Q: The target is GMP synthase [glutamine-hydrolyzing] from Thermotoga maritima, specifically its glutamine amidotransferase type-1 domain, with this sequence: MVLVVDYGSQYSRLITRRIRENEVYSEVVFPDDKVDLSKVDAVILSGGPRSVYEEDAPKLPEWFQEYKGPVLAICYGMQLIVKELGGEVRRGRGEYGRTLVELSRDPIFEGIPEKVHVWMSHGDEVVRLPEGFHPIAVSETGVIAAATDGKRFWLLQFHPEVHHTEYGDRMISNFLFNVCKLEKN
The binder is a minibinder of 64 residues, and it starts as: GLIERIRALMLKPNASEEEIKRAIKKVLKKKKVKPRVQVQRSPSGDRLYVIFTYEVDEKEEEEN

Backbone model:
């Protein structure tokens, strides 16, 4: 199954809906829920309203250190992974609404045009990527909109699950089938 | 206070040093900063990544 960790995003239910539209089983949990990792094929970290640099901000689940499979991290989830892996996040100017981004070639963007509009909803931005990561999407002003280590983590600062993100459905299916190598059933 | 910013550009894999400098200047516009620049080829080879960091005063960022 694909496990969605809900950090309080208004879009968390759309994430699971998009996965199920690809005929893949998914469940939603909160960060503190107990999880049987033997049943988990992929993890998706949702967005959320908090800032990762706040003292009491939600953290990665305790079981996450034992999880070794692929991860898609969205908005808050991206920033949480960046901080956990030794990168850095700070409050930025914020990006809200339709934003034009340029994509580089990556399995998550297969079959997608080089320039697409995506839906941004964040006030924080990455100021240093963790070691081993490279950008795969940038805005016209050079803000890193997506990054990956090419192995395990795919990080999106925008919301692929919402209809305002062009080809968001294709980005999700590409994660499920090109990155995770899941099968429909 | 002073804060750090990272920006990235995706240029053609054969972009020249002058093209890189012009692209960085376009992003920085009127800012009086000295960026630290890393250049690397994307894993697929379709892009030249230009990753640069610079320091900016939070108060001055609103004016530009």
């Amino acid at each position: 199954m694909v496990l969605v960790v809900d950090y309080g995003s208004q879009y968390s239910r759309l994430i699971t809906r998009r996965i199920r539209e690809n005929e893949v089983y998914s469940e939603v949990v909160f960060p503190d829920d107990k999880v049987d990792l033997s049943k988990v094929d992929a993890v998706i970290l949702s967005g959320g309203p908090r800032s990762v640099y706040e003292e009491d901000a939600p953290k990665l689940p305790e079981w996450f250190q034992e999880y070794k499979g692929p991860v898609l991290a969205i908005c808050y989830g991206m920033q949480l992974i960046v901080k956990e892996l030794g990168g850095e996040v700070r409050r930025g100017r914020g990006e809200y609404g339709r934003t034009l981004v340029e994509l580089s070639r990556d399995p998550i963007f297969e079959g997608i045009p080089e320039k697409v509009h995506v839906w941004m909803s964040h006030g924080d931005e990455v100021v240093r990527l963790p070691e081993g990561f490279h950008p795969i999407a940038v805005s016209e002003t050079g803000v890193i909109a997506a990054a990956t280590d090419g192995k395990r983590f795919w990080l999106l600062q925008f919301h692929p699950e919402v209809h305002h993100t062009e080809y968001g459905d294709r980005m999700i299916s590409n994660f499920l089938f090109n990155v995770c190598k899941l099968e429909k059933n | 206070g002073l804060i750090e910013r990272i920006r990235a550009l995706m240029l053609k894999p054969n972009a020249s040093e002058e093209e890189i400098k012009r692209a960085i200047k376009k992003v920085l516009k009127k800012k009086k900063v000295k960026p630290r620049v890393q250049v690397q080829r994307s894993p697929s080879g379709d892009r030249l990544y230009v990753i640069f960091t610079y320091e900016v005063d939070e108060k001055e960022e609103e004016e530009n």
Which part of the target does it sit on?

A: A surface built mostly from strands, with neighbouring loops. Its greasy part includes the target's Val126, Val127, Pro135, Ile136, Ala137, Val138, Val143 and Ile144. Around that lie acids (Glu88, Glu102, Glu114, Glu125) and arginines (Arg90 to Arg93, and Arg105). The binder's first strand supplies Arg5, Ile6, Arg7, Ala8 and Met10; a loop supplies Pro43 to Arg47; Tyr49 and Ile51 come from its third strand. The structures are computer models, and every effect on binding is a prediction made from them, not a measurement.

Q: Begin with the loop. Arg47 forms salt bridges with the target's Glu102 and Glu114, lies against Glu102 and Ser104, and hydrogen-bonds to the backbone of Leu103. What does Arg47Lys do?

A: It is predicted to boost binding, so this mutant becomes the incumbent. Lys47 keeps both salt bridges and its contact with Ser104, but gives up the bond to Leu103's backbone. Nearby, the binder's Met10 now reaches Glu102 and Leu103. Lysine's positive charge plausibly still suits the two acids, though the contacts don't show why it should beat arginine.

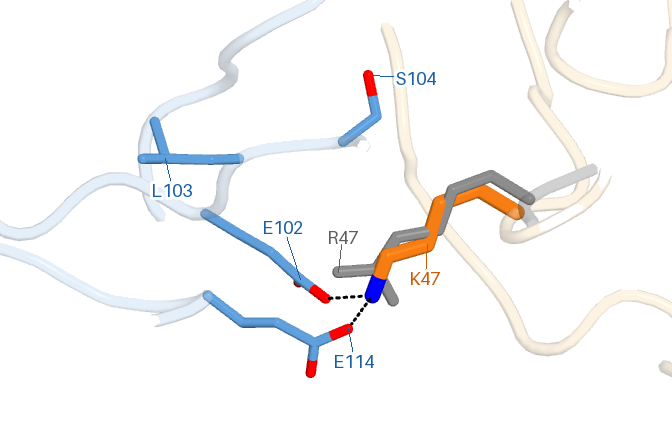
Close-up of Arg47Lys, with the old side chain in gray, the new one in orange and the target's Glu102, Leu103, Ser104 and Glu114 in blue. Only one of the repeated predictions is pictured each time, with dashes for its possible hydrogen bonds; some don't hold up in repeat predictions, and the text doesn't count them.

Q: On the third strand, Tyr49 hydrogen-bonds to the target's Ser104 and to the backbone of Pro135, and rests against Ser104, His134 and Pro135. What if it loses its ring and hydroxyl, as Tyr49Ile?

A: The modelled interaction gets stronger, and the mutation is carried forward. Ile49 keeps only the contact with Pro135; both hydrogen bonds are gone. Perhaps a purely greasy side chain suits the proline better than one with a polar group to satisfy, but that is an inference, since the contact list itself gets shorter.

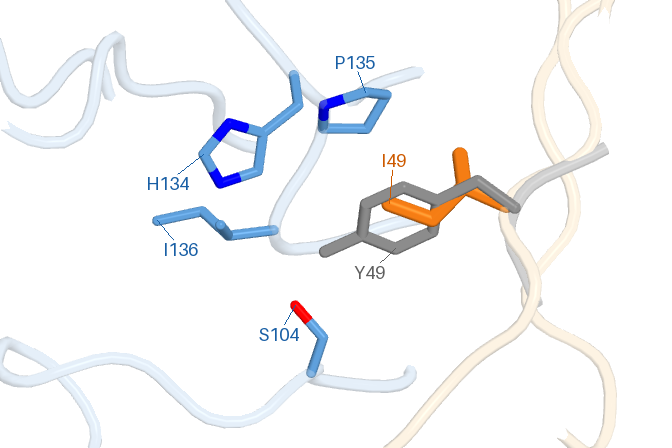
Close-up of Tyr49Ile, with the target's Ser104, His134, Pro135 and Ile136.

Q: Ile6, on the first strand, sits against the target's Val127 and Ile144. Leucine is the same size and just as greasy. How does Ile6Leu fare?

A: Predicted affinity is much lower, and the incumbent stands. The model no longer places this binder on the site with any confidence, so there are no new contacts to read. The side chain differs only in where it branches, so shape may matter here, but nothing in the contacts confirms it.

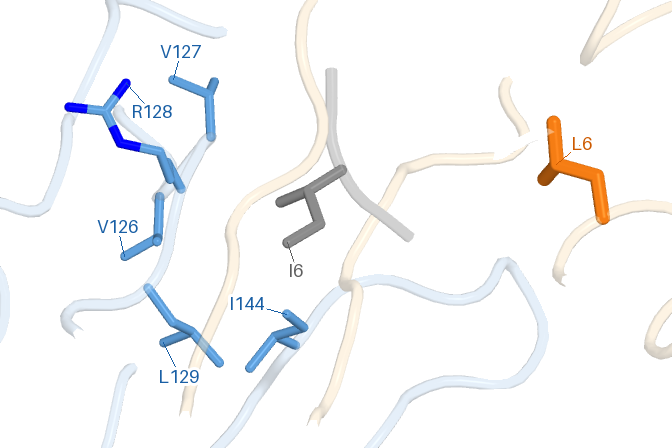
Close-up of Ile6Leu, with the mutant laid onto the earlier design's pose and the target's Val126, Val127, Arg128, Leu129 and Ile144 drawn.

Q: Two positions along, Ala8 touches the target's Pro135 and Ile144, while its backbone pairs with that of Gly142. Would a larger side chain, Ala8Val, fill more space?

A: It does reach further, yet it is predicted to diminish binding, and the incumbent is kept. Val8 adds a contact with Val138 and retains the backbone pairing, but the binder's Ile49 and Ile51 both lose Pro135. The likely reason is that the extra bulk crowds a close-fitting spot.

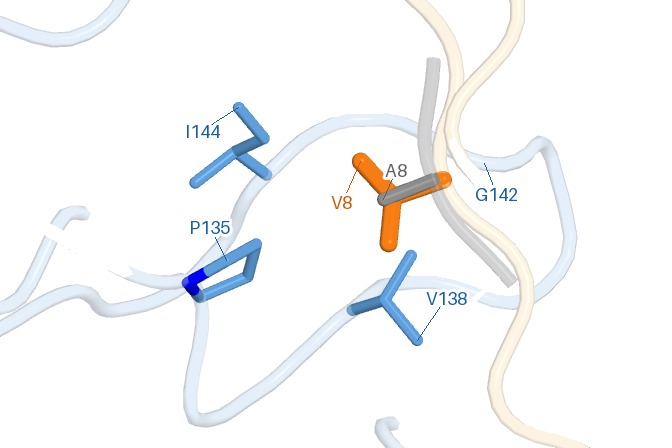
Close-up of Ala8Val, with the target's Pro135, Val138, Gly142 and Ile144.

Q: The next mutant carries two mutations in the helices. Val27, in the first helix, only grazes the target's Thr141, and Glu61, in the second, only grazes Arg93. What follows from Val27Ala with Glu61Lys?

A: The modelled interaction gets weaker, so neither mutation is kept. Ala27 and Lys61 have no lasting contact with the target. Alanine is smaller, and lysine puts a positive charge near an arginine, so either could contribute; the pair can't be separated here.

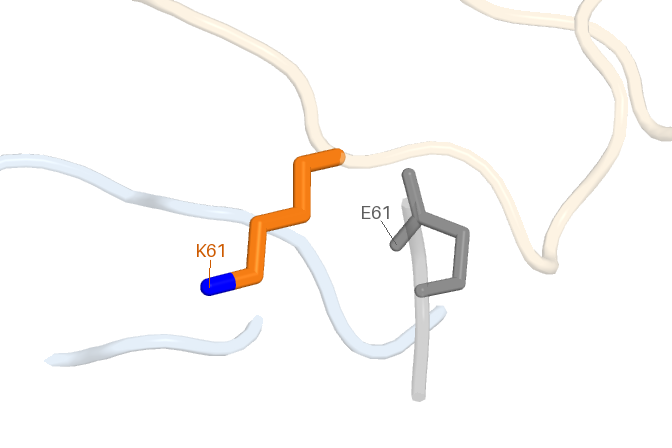
Close-up of Glu61Lys, with the old binder laid onto the new pose; no target residue is close enough to be drawn.

Q: Back on the first strand, Glu4 brushes the target's Val127, and Ile6 rests on Val127 and Ile144. What happens with Glu4Gln and Ile6Val together?

A: Predicted affinity is essentially unchanged, and the incumbent remains. Val6 holds on to Val127 but not Ile144, while Gln4 brushes Arg90 instead. Valine is still greasy and branched like isoleucine, which may be why the shorter side chain is tolerated, although small shifts elsewhere could also be offsetting a loss.

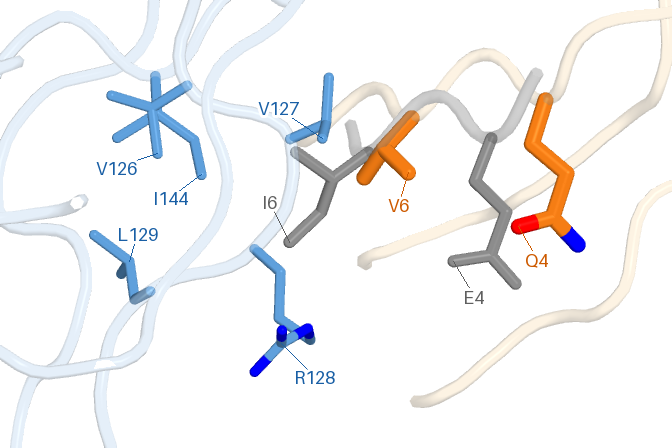
Close-up of Ile6Val and Glu4Gln, with the target's Val126, Val127, Arg128, Leu129 and Ile144.

Q: Ala8 again, beside the target's Pro135, Ile144 and Gly142, this time as Ala8Ile, and joined by Glu61Lys, where the glutamate grazes Arg93. Does the pair work?

A: Predicted affinity drops sharply, and the incumbent stands. The model loses its hold on how this binder docks, so no contacts can be compared. Isoleucine is bulkier still than valine, so crowding at position 8 is a reasonable suspect, though Glu61Lys came along and may share the blame.

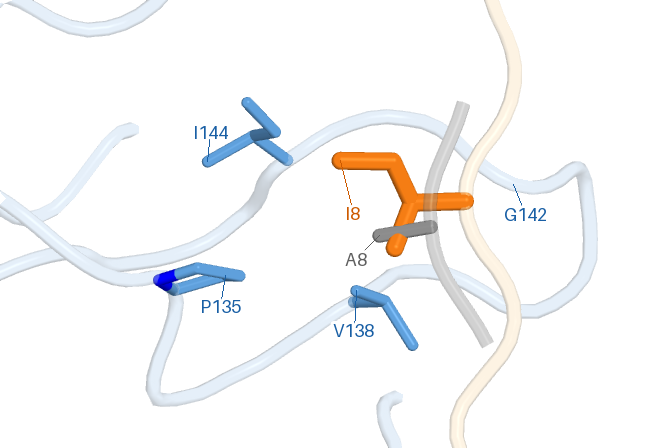
Close-up of Ala8Ile, with the target's Pro135, Val138, Gly142 and Ile144.

Q: Now Met10, at the far end of the contacting stretch of the first strand. It covers the target's Glu102, Leu103, Ser104, Ile136, Ala137 and Val138. Pair Met10Phe with Val27Ile, where the valine only grazes Thr141.

A: Together they are predicted to boost binding, and this mutant becomes the incumbent. Phe10 keeps all of methionine's contacts and adds Pro135; Ile27 now sits firmly against Thr141. Both new side chains are greasy and fill more space, which probably helps, but this mutant doesn't say how much each one brings.

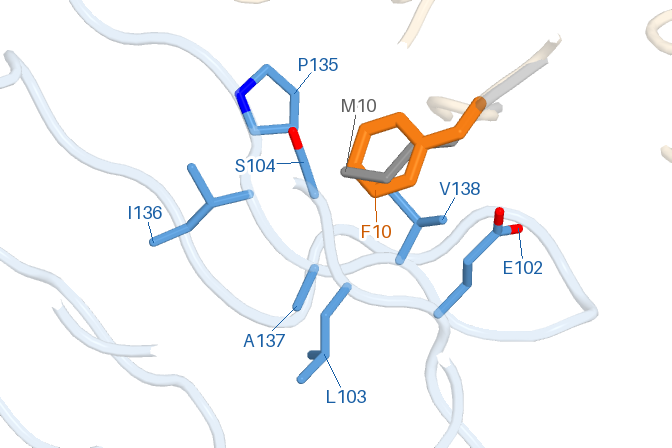
Close-up of Met10Phe, with the target's Glu102, Leu103, Ser104, Pro135, Ile136, Ala137 and Val138.

Q: Then test the helix position by itself. With Ile27 resting on the target's Thr141, what does Ile27Ala do?

A: The modelled interaction weakens, and Ile27 stays. Ala27 just skims Thr141. As this is the only mutation, the loss belongs to position 27, and the simplest reading is that alanine is too small to cover the threonine.

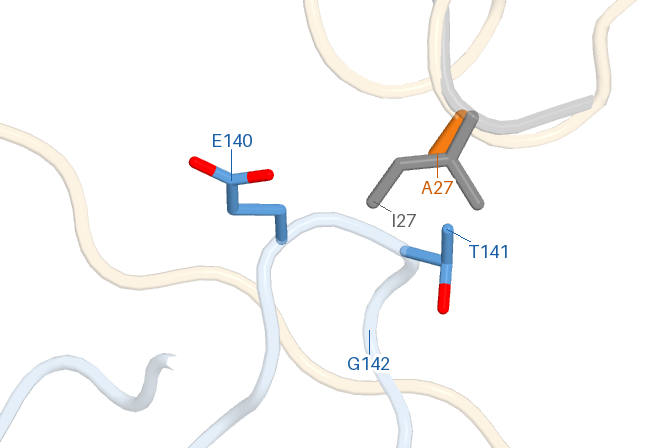
Close-up of Ile27Ala, with the target's Glu140, Thr141 and Gly142.

Q: And Phe10, which spans the target's Glu102 to Ser104 and Pro135 to Val138? Phe10Tyr keeps the ring and adds a hydroxyl.

A: It is predicted to diminish binding, so phenylalanine is retained. Tyr10 gains hydrogen bonds to the backbone of Pro135, Ile136 and Ala137, but its side chain no longer lies against Pro135 or Ala137. A likely reason is the cost of placing a polar hydroxyl in a largely greasy pocket, which the new bonds don't repay.

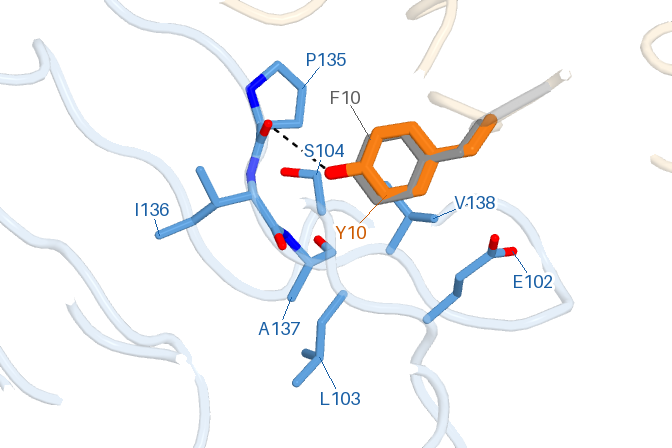
Close-up of Phe10Tyr, with the target's Glu102, Leu103, Ser104, Pro135, Ile136, Ala137 and Val138.

Q: Ile51, on the third strand, meets the target's Pro135. Does Ile51Leu change anything?

A: Hardly: predicted affinity stays level, and the incumbent is kept. Leu51 still meets Pro135, although the binder's Ala8 loses Ile144. Two greasy side chains of equal size seem interchangeable against this proline.

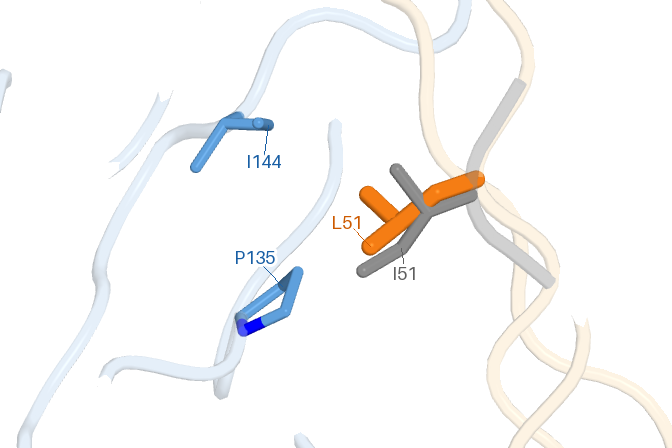
Close-up of Ile51Leu, with the target's Pro135 and Ile144.

Q: Ile6Leu returns on the newer incumbent, where Ile6 still touches the target's Val127 and Ile144. With it comes Asp46Glu in the loop; Asp46 hydrogen-bonds to Ser104 and to the backbone of Arg105, and lies against Arg105. What now?

A: No real change in predicted binding, so the incumbent stays. Leu6 spreads over Val126, Val127, Arg128 and Ile144, while Glu46 keeps Arg105 but loses Ser104. Ile6Leu looked far worse on the earlier incumbent. The background and the partner mutation both differ now, and the contacts don't settle which one matters.

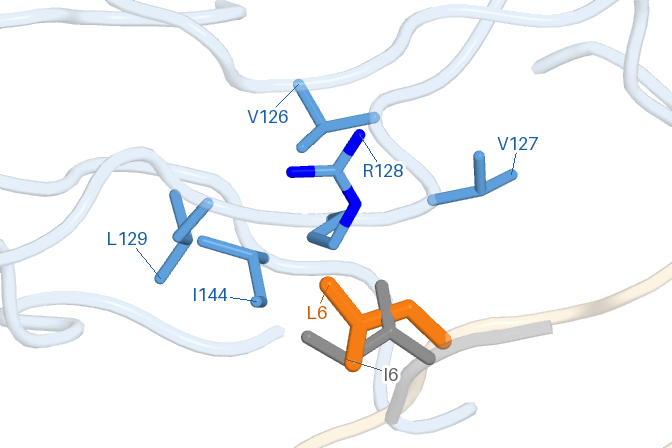
Close-up of Ile6Leu, with the target's Val126, Val127, Arg128, Leu129 and Ile144.

Q: Gln40, on the second strand, only skims the target's His134. What does the charge swap Gln40Glu bring?

A: Nothing to speak of: predicted affinity holds steady, and the incumbent remains. Glu40 makes no lasting contact with the target. The original touch was so slight that there was probably little to lose.

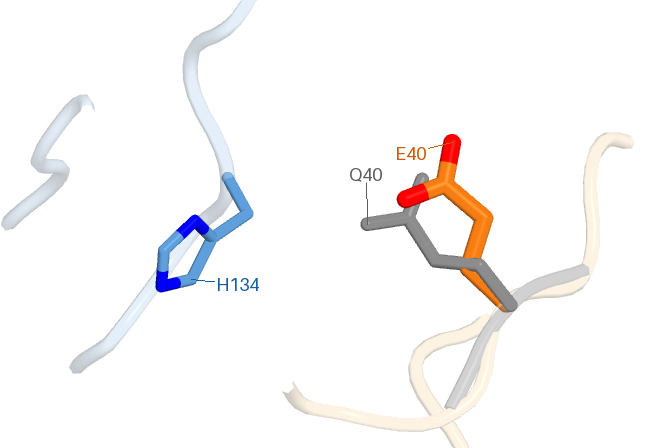
Close-up of Gln40Glu, with the target's His134.

Q: Position 10 once more, where Phe10 covers the target's Glu102 to Ser104 and Pro135 to Val138. What about a small polar side chain, Phe10Asn?

A: Predicted affinity falls steeply, and the incumbent stands. The model can't settle on a docked arrangement, so there are no contacts to compare. Asparagine is both smaller and polar, and probably can't replace the greasy surface that the ring provides.

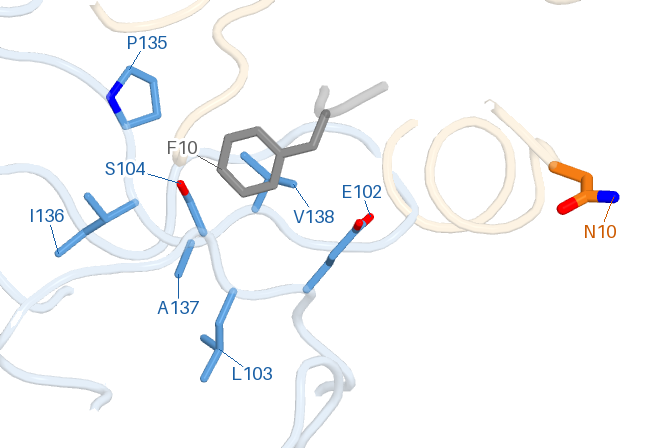
Close-up of Phe10Asn, with the mutant laid onto the earlier design's pose and the target's Glu102, Leu103, Ser104, Pro135, Ile136, Ala137 and Val138 drawn.

Q: Consider Gln40Tyr with Asp46Glu. Gln40 skims the target's His134, and Asp46 holds Ser104 and Arg105. Could a ring at position 40 help?

A: The modelled interaction gets weaker, and the incumbent is unchanged. Tyr40 does settle against His134, while Glu46 again keeps Arg105 and loses Ser104. That lost bond may contribute, but Asp46Glu came at no net cost beside Ile6Leu, so the blame can't be assigned.

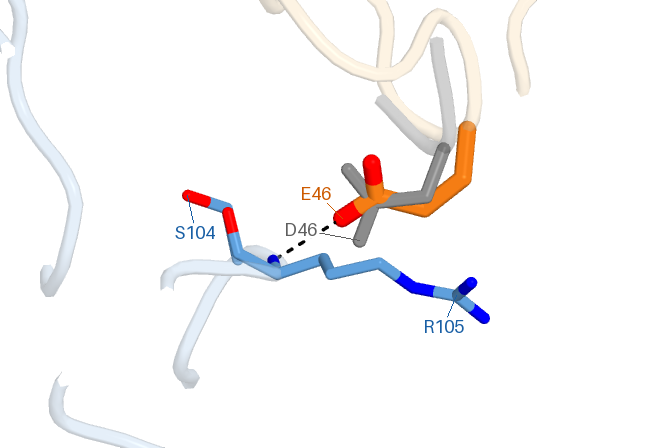
Close-up of Asp46Glu, with the target's Ser104 and Arg105.

Q: Arg7, on the first strand, has a salt bridge with the target's Glu125 and lies against Gly142 and Val143. Combine Arg7Tyr with Phe10Tyr, at the ring covering Glu102 to Ser104 and Pro135 to Val138.

A: This pair is predicted to diminish binding severely, and neither is kept. Tyr7 touches only Gly142, and the salt bridge is gone. Tyr10 gains hydrogen bonds to Ser104 and to the backbone of Pro135, Ile136 and Ala137. Phe10Tyr alone costs less, so losing the positive charge opposite Glu125 probably adds to the damage.

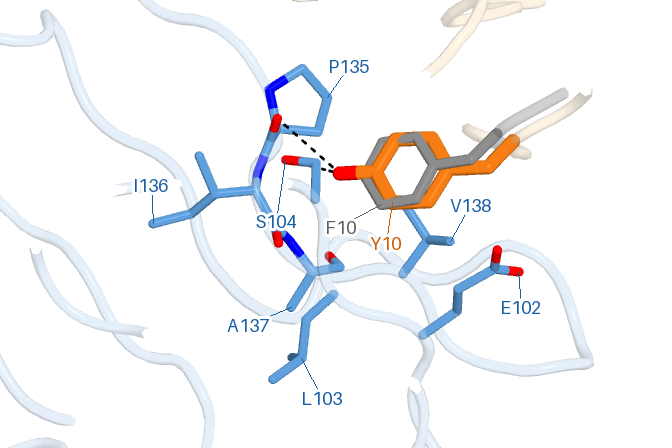
Close-up of Phe10Tyr, with the target's Glu102, Leu103, Ser104, Pro135, Ile136, Ala137 and Val138.

Q: Near the start of the chain, Ile3 leans on the target's Arg90. How does the polar Ile3Gln compare?

A: About even in predicted affinity, so the incumbent stays. Gln3 merely brushes Arg90. The contact with this one arginine seems to contribute little, whether the side chain is greasy or polar.

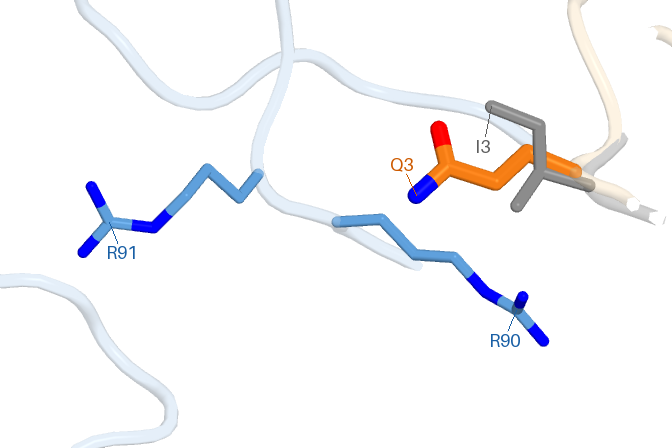
Close-up of Ile3Gln, with the target's Arg90 and Arg91.

Q: Finally, Arg7His with Lys47Arg. Arg7 pairs with the target's Glu125 and touches Gly142 and Val143; Lys47 pairs with Glu102 and Glu114 and touches Ser104.

A: Predicted affinity is lower, and both mutations are dropped. His7 hydrogen-bonds to the backbone of Thr141 and Gly142 but loses Glu125. Arg47 keeps both salt bridges and regains Leu103's backbone. Histidine's weaker positive charge is a plausible cause, and the return to arginine at 47 may add to it.

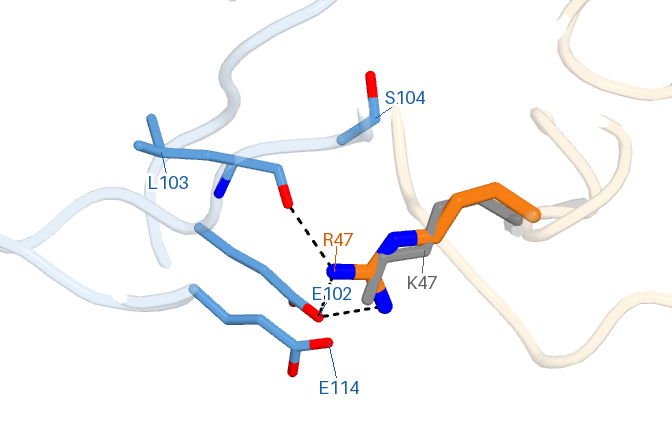
Close-up of Lys47Arg, with the target's Glu102, Leu103, Ser104 and Glu114.

Q: So which design is best overall?

A: The incumbent carrying Arg47Lys, Tyr49Ile, Met10Phe and Val27Ile, whose predicted affinity is far higher than the starting design's. Its sequence: GLIERIRALFLKPNASEEEIKRAIKKILKKKKVKPRVQVQRSPSGDKLIVIFTYEVDEKEEEEN

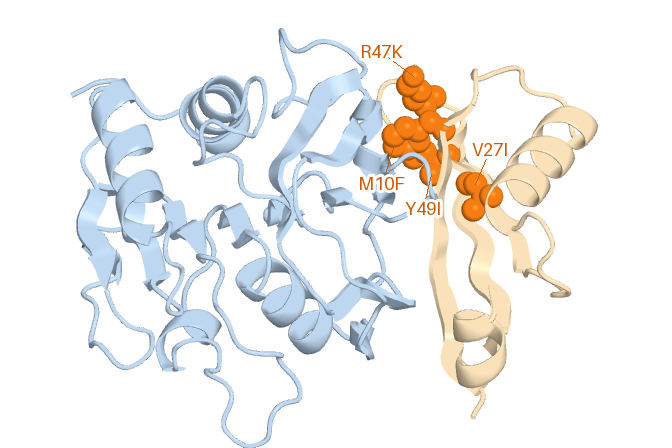
The whole final complex, with the target in pale blue, the binder in pale orange and the side chains that differ from the start as orange spheres.

Q: What does this target want from a binder?

A: The predictions favor a greasy first strand with a positive charge set into it. Position 10 wants a large, nonpolar ring against Leu103 and Pro135 to Val138; a hydroxyl costs affinity, and a small polar side chain costs far more. Position 8 wants to stay as small as alanine, since valine is worse and isoleucine, tested with a partner, much worse. Position 6 wants a greasy side chain: isoleucine is the safe choice, valine passed alongside Glu4Gln, and leucine gave conflicting results.

Arginine is favored at position 7, facing Glu125. Both replacements that lost this salt bridge did worse, though each had company. Position 47 wants a positive charge for Glu102 and Glu114, with lysine ahead of arginine in the one clean comparison. Isoleucine is favored over tyrosine at 49, and isoleucine or leucine will do at 51, both against Pro135. At 27, isoleucine covers Thr141 where alanine falls short.

Positions 3 and 40 look forgiving, at least to the single swaps tried there. The main things to avoid are bulk at 8, polarity at 10 and the loss of positive charge at 7. A new hydrogen bond is no guarantee of a gain: Phe10Tyr adds several and is still predicted to bind less well.